Client: The site on this glycosyl transferase from Lactobacillales mixes aromatic and aliphatic side chains with acidic and basic ones, many of them in loops. How does a 73-residue minibinder cover the greasy parts while accommodating the charges?

The target is: MIPKIIHYCWFGGNPLGEQEKKYMDTWKKYCPDYEIKRWDESTIDLSKFGPYLKEAYDQEEWAFVSDVVRLYALVTEGGIYMDTDIEVVKPLDELLTLEAFMGFEIETKISTGIIGAVPHHPFMEEWYHDYDDRKFVRAEKTEDVVTNVIRVTELLQNHGLELNNQRQTVKGVEIFPQMTFSPKSYITGEVEEDPSTMVIHQFSGSWL

The starting binder is: HETLKEKFQRLDNYEYLFHYFLRRGIFWFKQALKNVGGDKEKLKWILSEMKDDFSYAKYNLDQFIDLTEEILQ

Predicted starting complex, target first:
């Protein structure tokens, strides 16, 4: 089973904002028996991750640092990773019987804002080690800029993911339709209500 | 040797990245507005981040347009 641990990342040393605290109150409300684990400079030695992660941190690219550390947390401990702008609207307990889960952000892209896995899940290991040769290059080489959304979608497509917004299992990862985790359009900001929705990715904190 | 389907995958990626960086640029612009009467060094940093993200958005839109023109030929 997926462990009852919610992981989040908060690098850079700034205090959590009131909006992030408001979203995290929903985690406590709907997941009251889960451990909530913060990853920051005090909990992890960034130098152990080779030059990519340390370079991103030194350039104050907190989102890219979080991209790697979230996978480290899932690979080593398992649980559920959530971005700090995730609003939980239902208990997540039914997801814990899965080996791993993710969901569509839109029909053609897999969201990275909520990820569940057992420790050492084979796909999470593959995805984590995809960073072993990757260099962080900010701004100067735009053809080298690959978001984790584009990359994980490509990795899952190599394992047979169909870009159809339908529930499916790929490499032991259960992929949910967009409405399950991403009912808010990142383009229009509109939220479509659906009874299957378990969380709402608000897209408010991913820019920092 | 790139197929039309593969070109459309690249178009889809350019469109996604355009919106991603446009939203980030707009966020930084709103931060700049909050700081226009404040610390000048903080404002310069915010404007630098804003400029970079809008430049990334523009790059991806330009790539989208260029690939569309290639397909039309």
């Amino acid at each position: 089973m997926i462990p009852k641990i919610i992981h989040y990342c908060w690098f850079g040393g700034n205090p959590l904002g009131e909006q992030e605290k408001k979203y995290m109150d929903t985690w406590k409300k709907y997941c009251p028996d889960y451990e909530i684990k913060r990853w920051d400079e005090s909990t992890i030695d960034l130098s152990k991750f080779g030059p990519y992660l340390k370079e991103a941190y030194d350039q104050e690219e907190w989102a890219f640092v979080s991209d790697v550390v979230r996978l480290y947390a899932l690979v080593t401990e398992g649980g559920i990773y959530m971005d700090t702008d995730i609003e939980v609207v239902k208990p997540l307990d039914e997801l814990l019987t899965l080996e791993a889960f993710m969901g569509f952000e839109i029909e053609t892209k897999i969201s990275t804002g909520i990820i569940g896995a057992v420790p050492h899940h084979p796909f999470m290991e593959e995805w984590y080690h995809d960073y072993d040769d990757r260099k962080f290059v900010r701004a100067e080489k735009t053809e080298d800029v690959v978001t984790n959304v584009i990359r994980v979608t490509e990795l899952l497509q190599n394992h047979g993911l169909e870009l159809n917004n339908q529930r499916q299992t790929v490499k032991g990862v259960e992929i949910f339709p967009q409405m399950t985790f991403s009912p808010k359009s990142y383009i229009t900001g509109e939220v479509e209500e659906d009874p299957s929705t378990m969380v709402i990715h608000q897209f408010s904190g991913s820019w920092l | 040797h790139e197929t039309l389907k593969e070109k459309f995958q690249r178009l889809d990626n350019y469109e996604y990245l355009f919106h991603y960086f446009l939203r980030r640029g707009i966020f930084w612009f709103k931060q700049a507005l909050k700081n226009v009467g404040g610390d000048k060094e903080k404002l310069k940093w915010i404007l630098s981040e804003m400029k970079d993200d809008f430049s990334y958005a523009k790059y991806n839109l330009d790539q989208f347009i260029d690939l569309t023109e290639e397909i039309l030929q």

Consultant: We can compare each variant with the reference, meaning the best design so far. All structures and outcomes here are computed rather than measured, so real binding may differ.

Client: What does the swap H19->Q do in the binder's first helix?

Consultant: It ranks about the same, so the start remains the reference. Histidine rests against target I187, whereas glutamine only grazes target Y186. The I187 contact seems to contribute little.

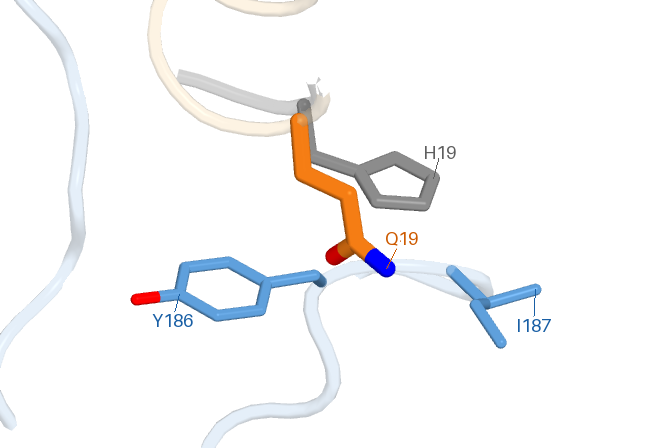
H19->Q near target Y186 and I187, with the old side chain gray, the new one orange and target residues blue. The close-ups each come from a single predicted structure, whose polar contacts are dashed; the text follows the consensus of the predictions, so the two can differ.

Client: And Y16->P/Y56->L, one swap in each of the first two helices?

Consultant: Predicted affinity decreases sharply. Binder Y16 hydrogen-bonds to target E105 and nestles among K109, V149, I150 and Y186, while binder Y56 bonds to the backbone of target A139. The variant has no reliable placement. Proline may both empty that site and distort the helix, though the swaps cannot be separated here.

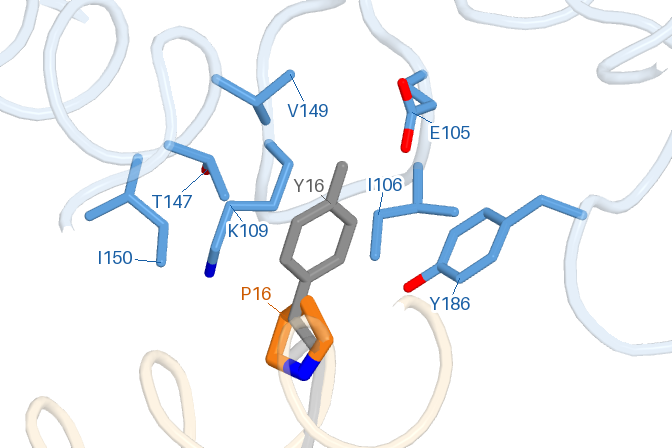
Y16->P overlaid on the reference pose, among target E105, K109, V149, I150 and Y186.

Client: What about reversing a charge in the second helix with E49->K?

Consultant: That is computed to be favorable and becomes the reference. Glutamate pairs with target R138 but sits close to the acidic target E61. Lysine forms a salt bridge with E61 and hydrogen-bonds to the backbone of target Q59 and E60, probably turning repulsion into attraction. Binder R24 also gains a bridge to E61.

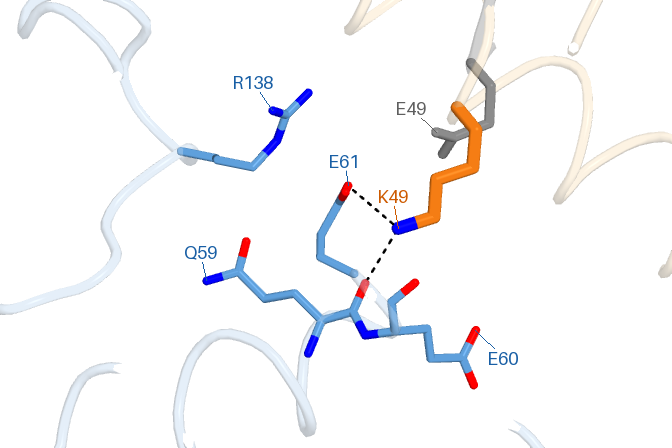
E49->K with target Q59, E60, E61 and R138.

Client: With K49 in place, how does F21->I/R23->W fare in the first helix?

Consultant: It ranks far worse. Tryptophan extends arginine's contact with target Y186 to I187 and F203, but isoleucine loses phenylalanine's hold on target V145. The binder shifts, and its R24 no longer pairs with target E61. The added packing apparently cannot offset these losses.

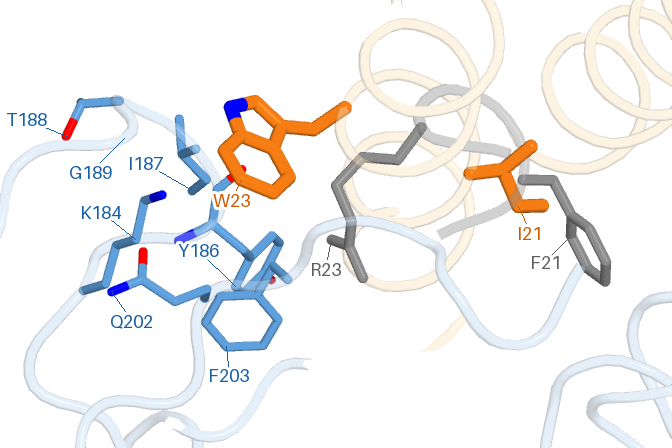
F21->I/R23->W, with target Y186, I187 and F203.

Client: Does S48->R in the second helix change anything?

Consultant: The predicted effect is neutral, and serine stays. Neither side chain makes a lasting contact with the target, although binder D52 picks up a salt bridge to target R138.

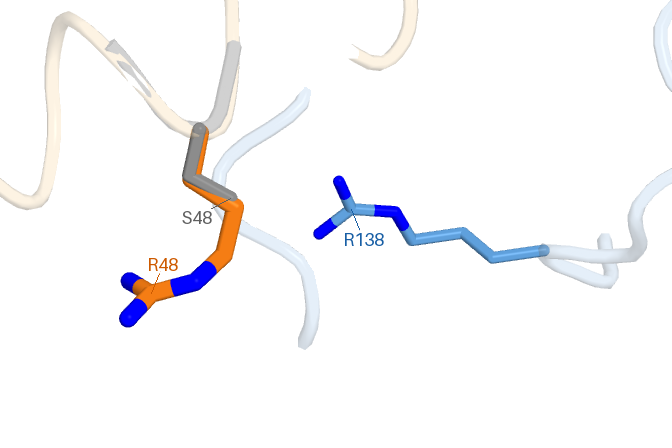
S48->R with target R138.

Client: What happens with W28->M in the first helix?

Consultant: Predicted affinity holds about level, so the reference is unchanged. Methionine gives up tryptophan's packing against target L208, and binder F21 leaves target V145. The contacts do not explain why this costs so little.

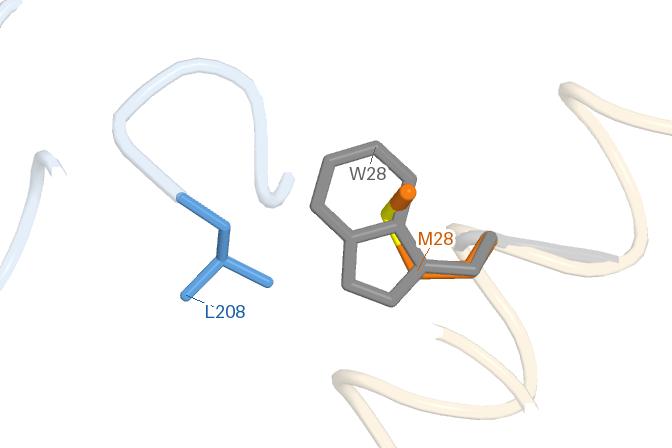
W28->M with target L208.

Client: And Y16->R by itself?

Consultant: The predicted effect is strongly negative, and no dependable bound arrangement emerges. Arginine could in principle pair with target E105, but it probably cannot replace a flat ring against target V149, I150 and Y186. It would also bring positive charge near target K109.

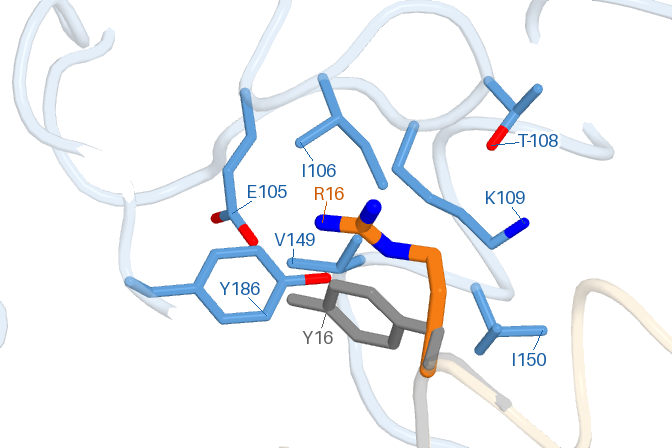
Y16->R overlaid on the reference pose, near target E105, K109, I150 and Y186.

Client: What of L17->A/R24->K, both in the first helix?

Consultant: Predicted affinity increases, and both swaps join K49 in the reference. Leucine lies against target T147 and I150, while alanine just brushes I150. Lysine keeps the bridge to target E61 and trades target F64 and L208 for W207. Binder Y20 gains a hydrogen bond to W207, and binder F21 reaches F64. Smaller side chains may let these rings settle, but neither swap can take sole credit.

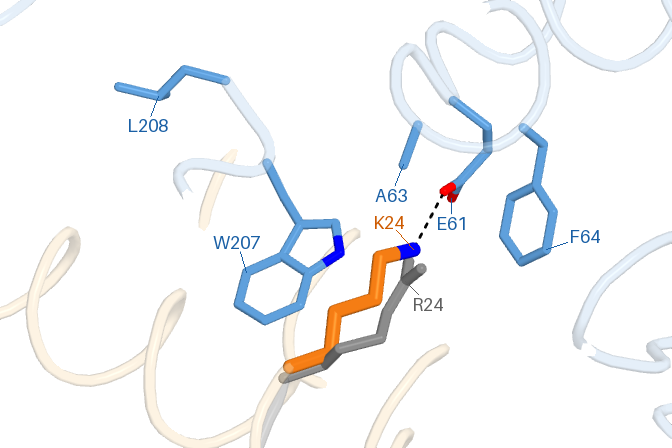
R24->K among target E61, F64, W207 and L208.

Client: On that reference, what does Y16->P do alone?

Consultant: It is computed to be highly unfavorable, leaving the binder's position uncertain. Proline offers neither the hydroxyl for target E105 nor the aromatic surface for the surrounding residues, and it lacks the backbone NH that a helix uses. This swap needs no help from Y56->L to do damage.

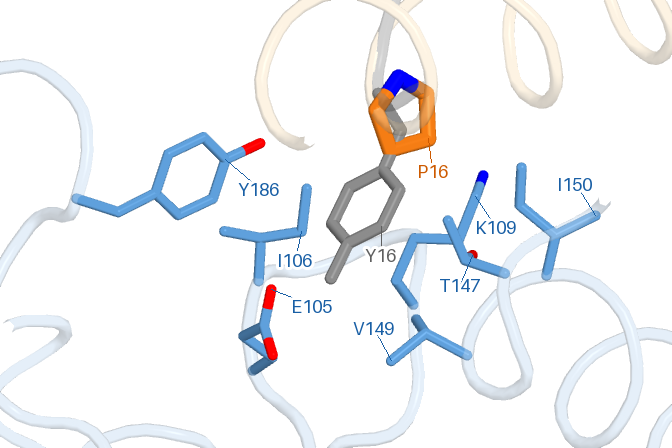
Y16->P overlaid on the reference pose, with target E105, T147, V149, I150 and Y186.

Client: How about a larger ring in the second helix, Y56->W?

Consultant: It ranks level with the reference and is not kept. Tyrosine hydrogen-bonds to the backbone of target V137 and A139 and touches A139, T142 and V145. Tryptophan loses those bonds and leans on target R138 and V145, which suggests the bonds are replaceable.

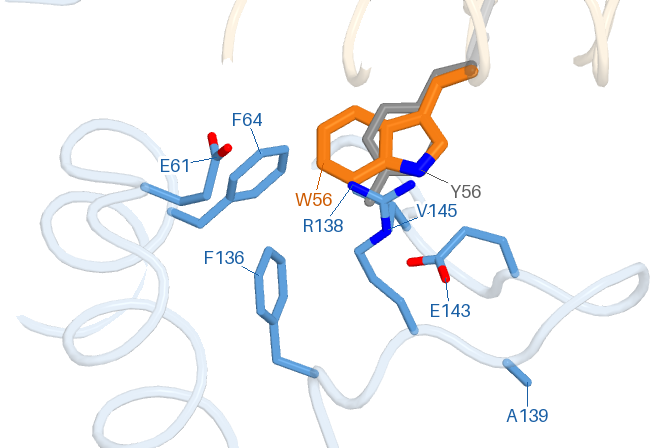
Y56->W near target R138, A139 and V145.

Client: And E15->F in the first helix?

Consultant: Predicted affinity is essentially unchanged, so glutamate remains. Both residues merely skim target I187, and the ring presumably buries little surface. Elsewhere, some hydrogen bonds form and another is lost.

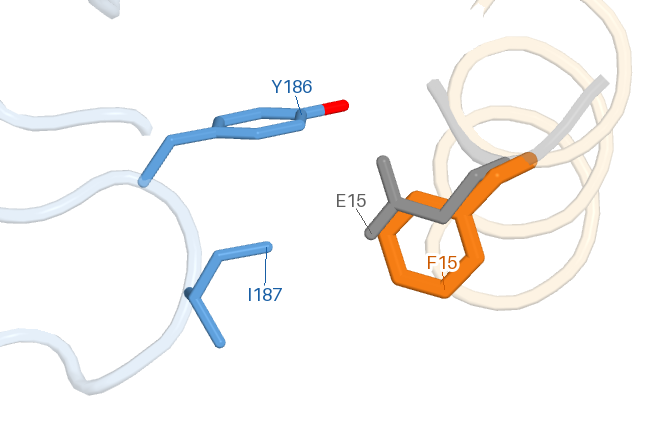
E15->F near target Y186 and I187.

Client: What if two first-helix rings become leucines, F21->L/F27->L?

Consultant: The predicted effect is negative. Binder F21 covers target F64, V145 and T147, and leucine holds none of them. At binder position 27, leucine keeps target W207 and L208 but loses S206. Several other binder contacts with W207 also disappear. Position 21 looks the likelier cause, though it is not isolated.

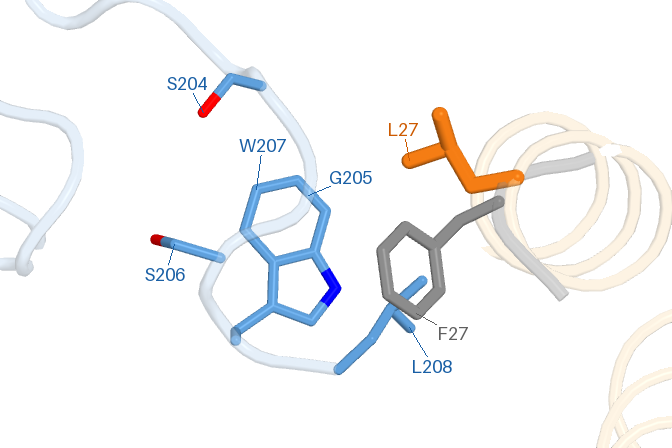
F27->L beside target S206, W207 and L208.

Client: How does Q9->N/F21->V compare, in the same helix?

Consultant: This variant ranks much worse than the reference. Asparagine drops glutamine's hydrogen bond to target Q157, and valine loses the ring's packing against target F64, V145 and T147. The binder moves, breaking the bridge from its K24 to target E61. Both replacements may simply be too short.

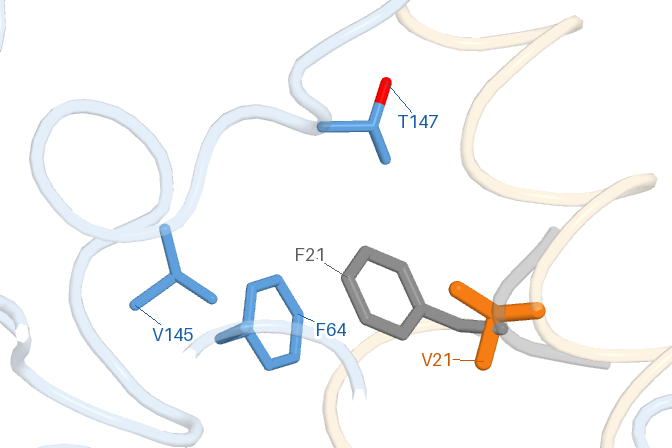
F21->V with target F64, V145 and T147.

Client: What about lengthening side chains with D12->E/Y59->W?

Consultant: Predicted affinity decreases. In the first helix, aspartate hydrogen-bonds to target T108 and pairs with K109, whereas glutamate only touches T108. In the second, tryptophan keeps tyrosine's contact with target T142 but loses E143. Either could matter, and matching charge evidently does not guarantee matching geometry.

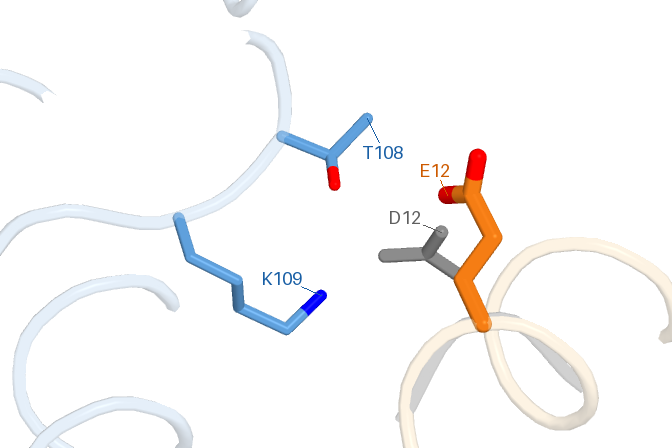
D12->E beside target T108 and K109.

Client: And Y56->G/Y59->F in the second helix?

Consultant: The predicted effect is positive, and both swaps enter the reference. Glycine surrenders tyrosine's hydrogen bonds and hardly meets the target. Phenylalanine keeps target T142 and E143 and adds D144, while binder D52 gains a backbone hydrogen bond with target R138. Glycine usually destabilizes helices, but less bulk may let this one fit the target loop better. The individual contributions are unresolved.

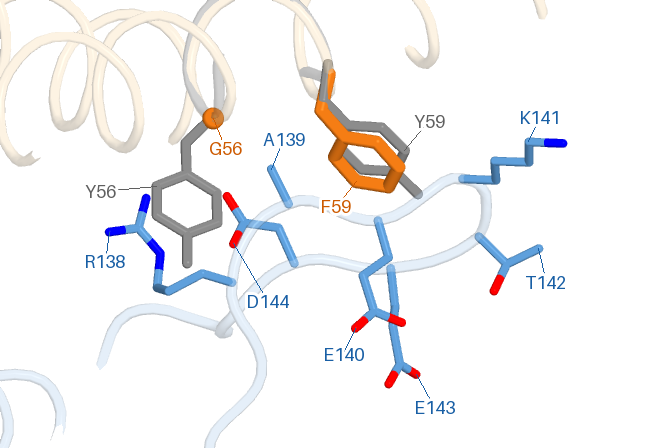
Y56->G/Y59->F along the target stretch from R138 to D144.

Client: From there, what does K24->R/W28->S do?

Consultant: The pair is computed to be very unfavorable, with no trustworthy pose. In the reference, binder K24 pairs with target E61 and touches W207, and binder W28 covers target W207 and L208. Since methionine is tolerated at position 28 in an earlier reference, serine may be too small and polar, but arginine could also contribute.

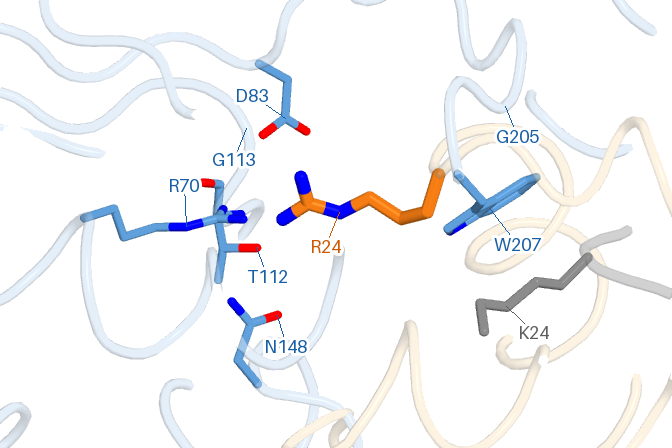
K24->R overlaid on the reference pose, with target residues including N148, G205 and W207.

Client: How about K49->R/F59->Q?

Consultant: It ranks worse. Arginine retains the bridge to target E61 and the backbone bond to target Q59, but loses the one to E60. The binder's new glutamine lets go of target T142, E143 and D144, and binder F21 loses some packing. Removing the ring is a plausible cause, though not a proven one.

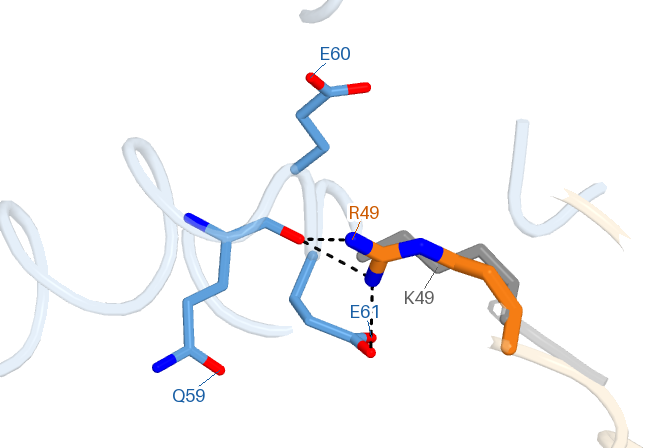
K49->R beside target Q59, E60 and E61.

Client: And K24->R/D52->E?

Consultant: That is computed to be neutral, so the reference stands. Arginine still pairs with target E61, exchanging target W207 for F64 and L208. Glutamate adds packing against target R138 but, like aspartate, sits near the negative E61. Arginine's tolerance here points toward serine as the problem in K24->R/W28->S.

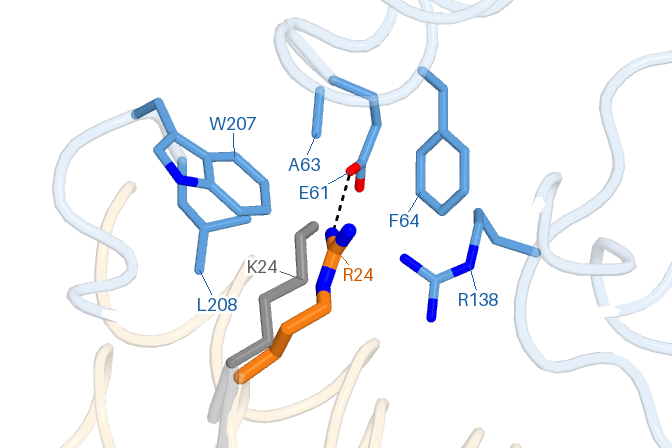
K24->R among target E61, F64, R138, W207 and L208.

Client: Which design comes out best overall?

Consultant: The one carrying L17->A/R24->K/E49->K/Y56->G/Y59->F. It ranks far better than the start, and its interface is predicted with confidence.

Its sequence is: HETLKEKFQRLDNYEYAFHYFLRKGIFWFKQALKNVGGDKEKLKWILSKMKDDFSGAKFNLDQFIDLTEEILQ

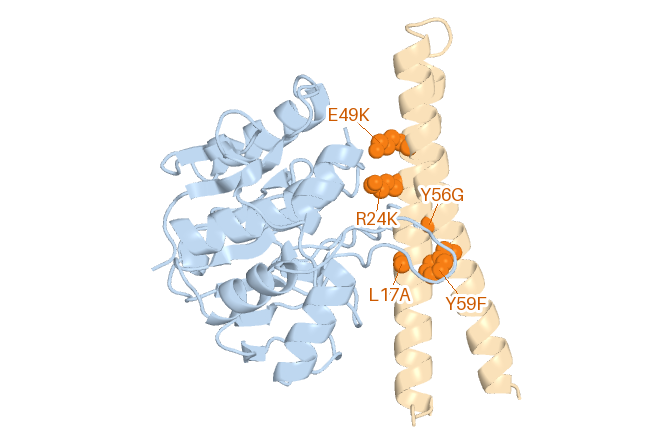
The whole final complex, with the target pale blue, the binder pale orange and side chains that differ from the start as orange spheres.

Client: What does this target want from a binder, then?

Consultant: The predictions favor an aromatic face on the first helix. Binder Y16 has the clearest support, bonding to target E105 while burying its ring. Binder F21 covers target F64, V145 and T147, and every variant replacing it ranks worse, although each carries a second swap. Binder Y20, F27 and W28 gather around target W207 and L208, where sizeable, mostly nonpolar side chains seem suitable.

Around that face, the predictions favor positive residues at binder positions 24 and 49 for target E61. Paired swaps also suggest a short aspartate at position 12 for target T108 and K109, phenylalanine at 59 for target T142 to D144, and room for small residues at 17 and 56. They argue against proline or arginine at 16 and glutamate at 49, and more tentatively against aliphatic residues at 21, serine at 28 and glutamine at 59.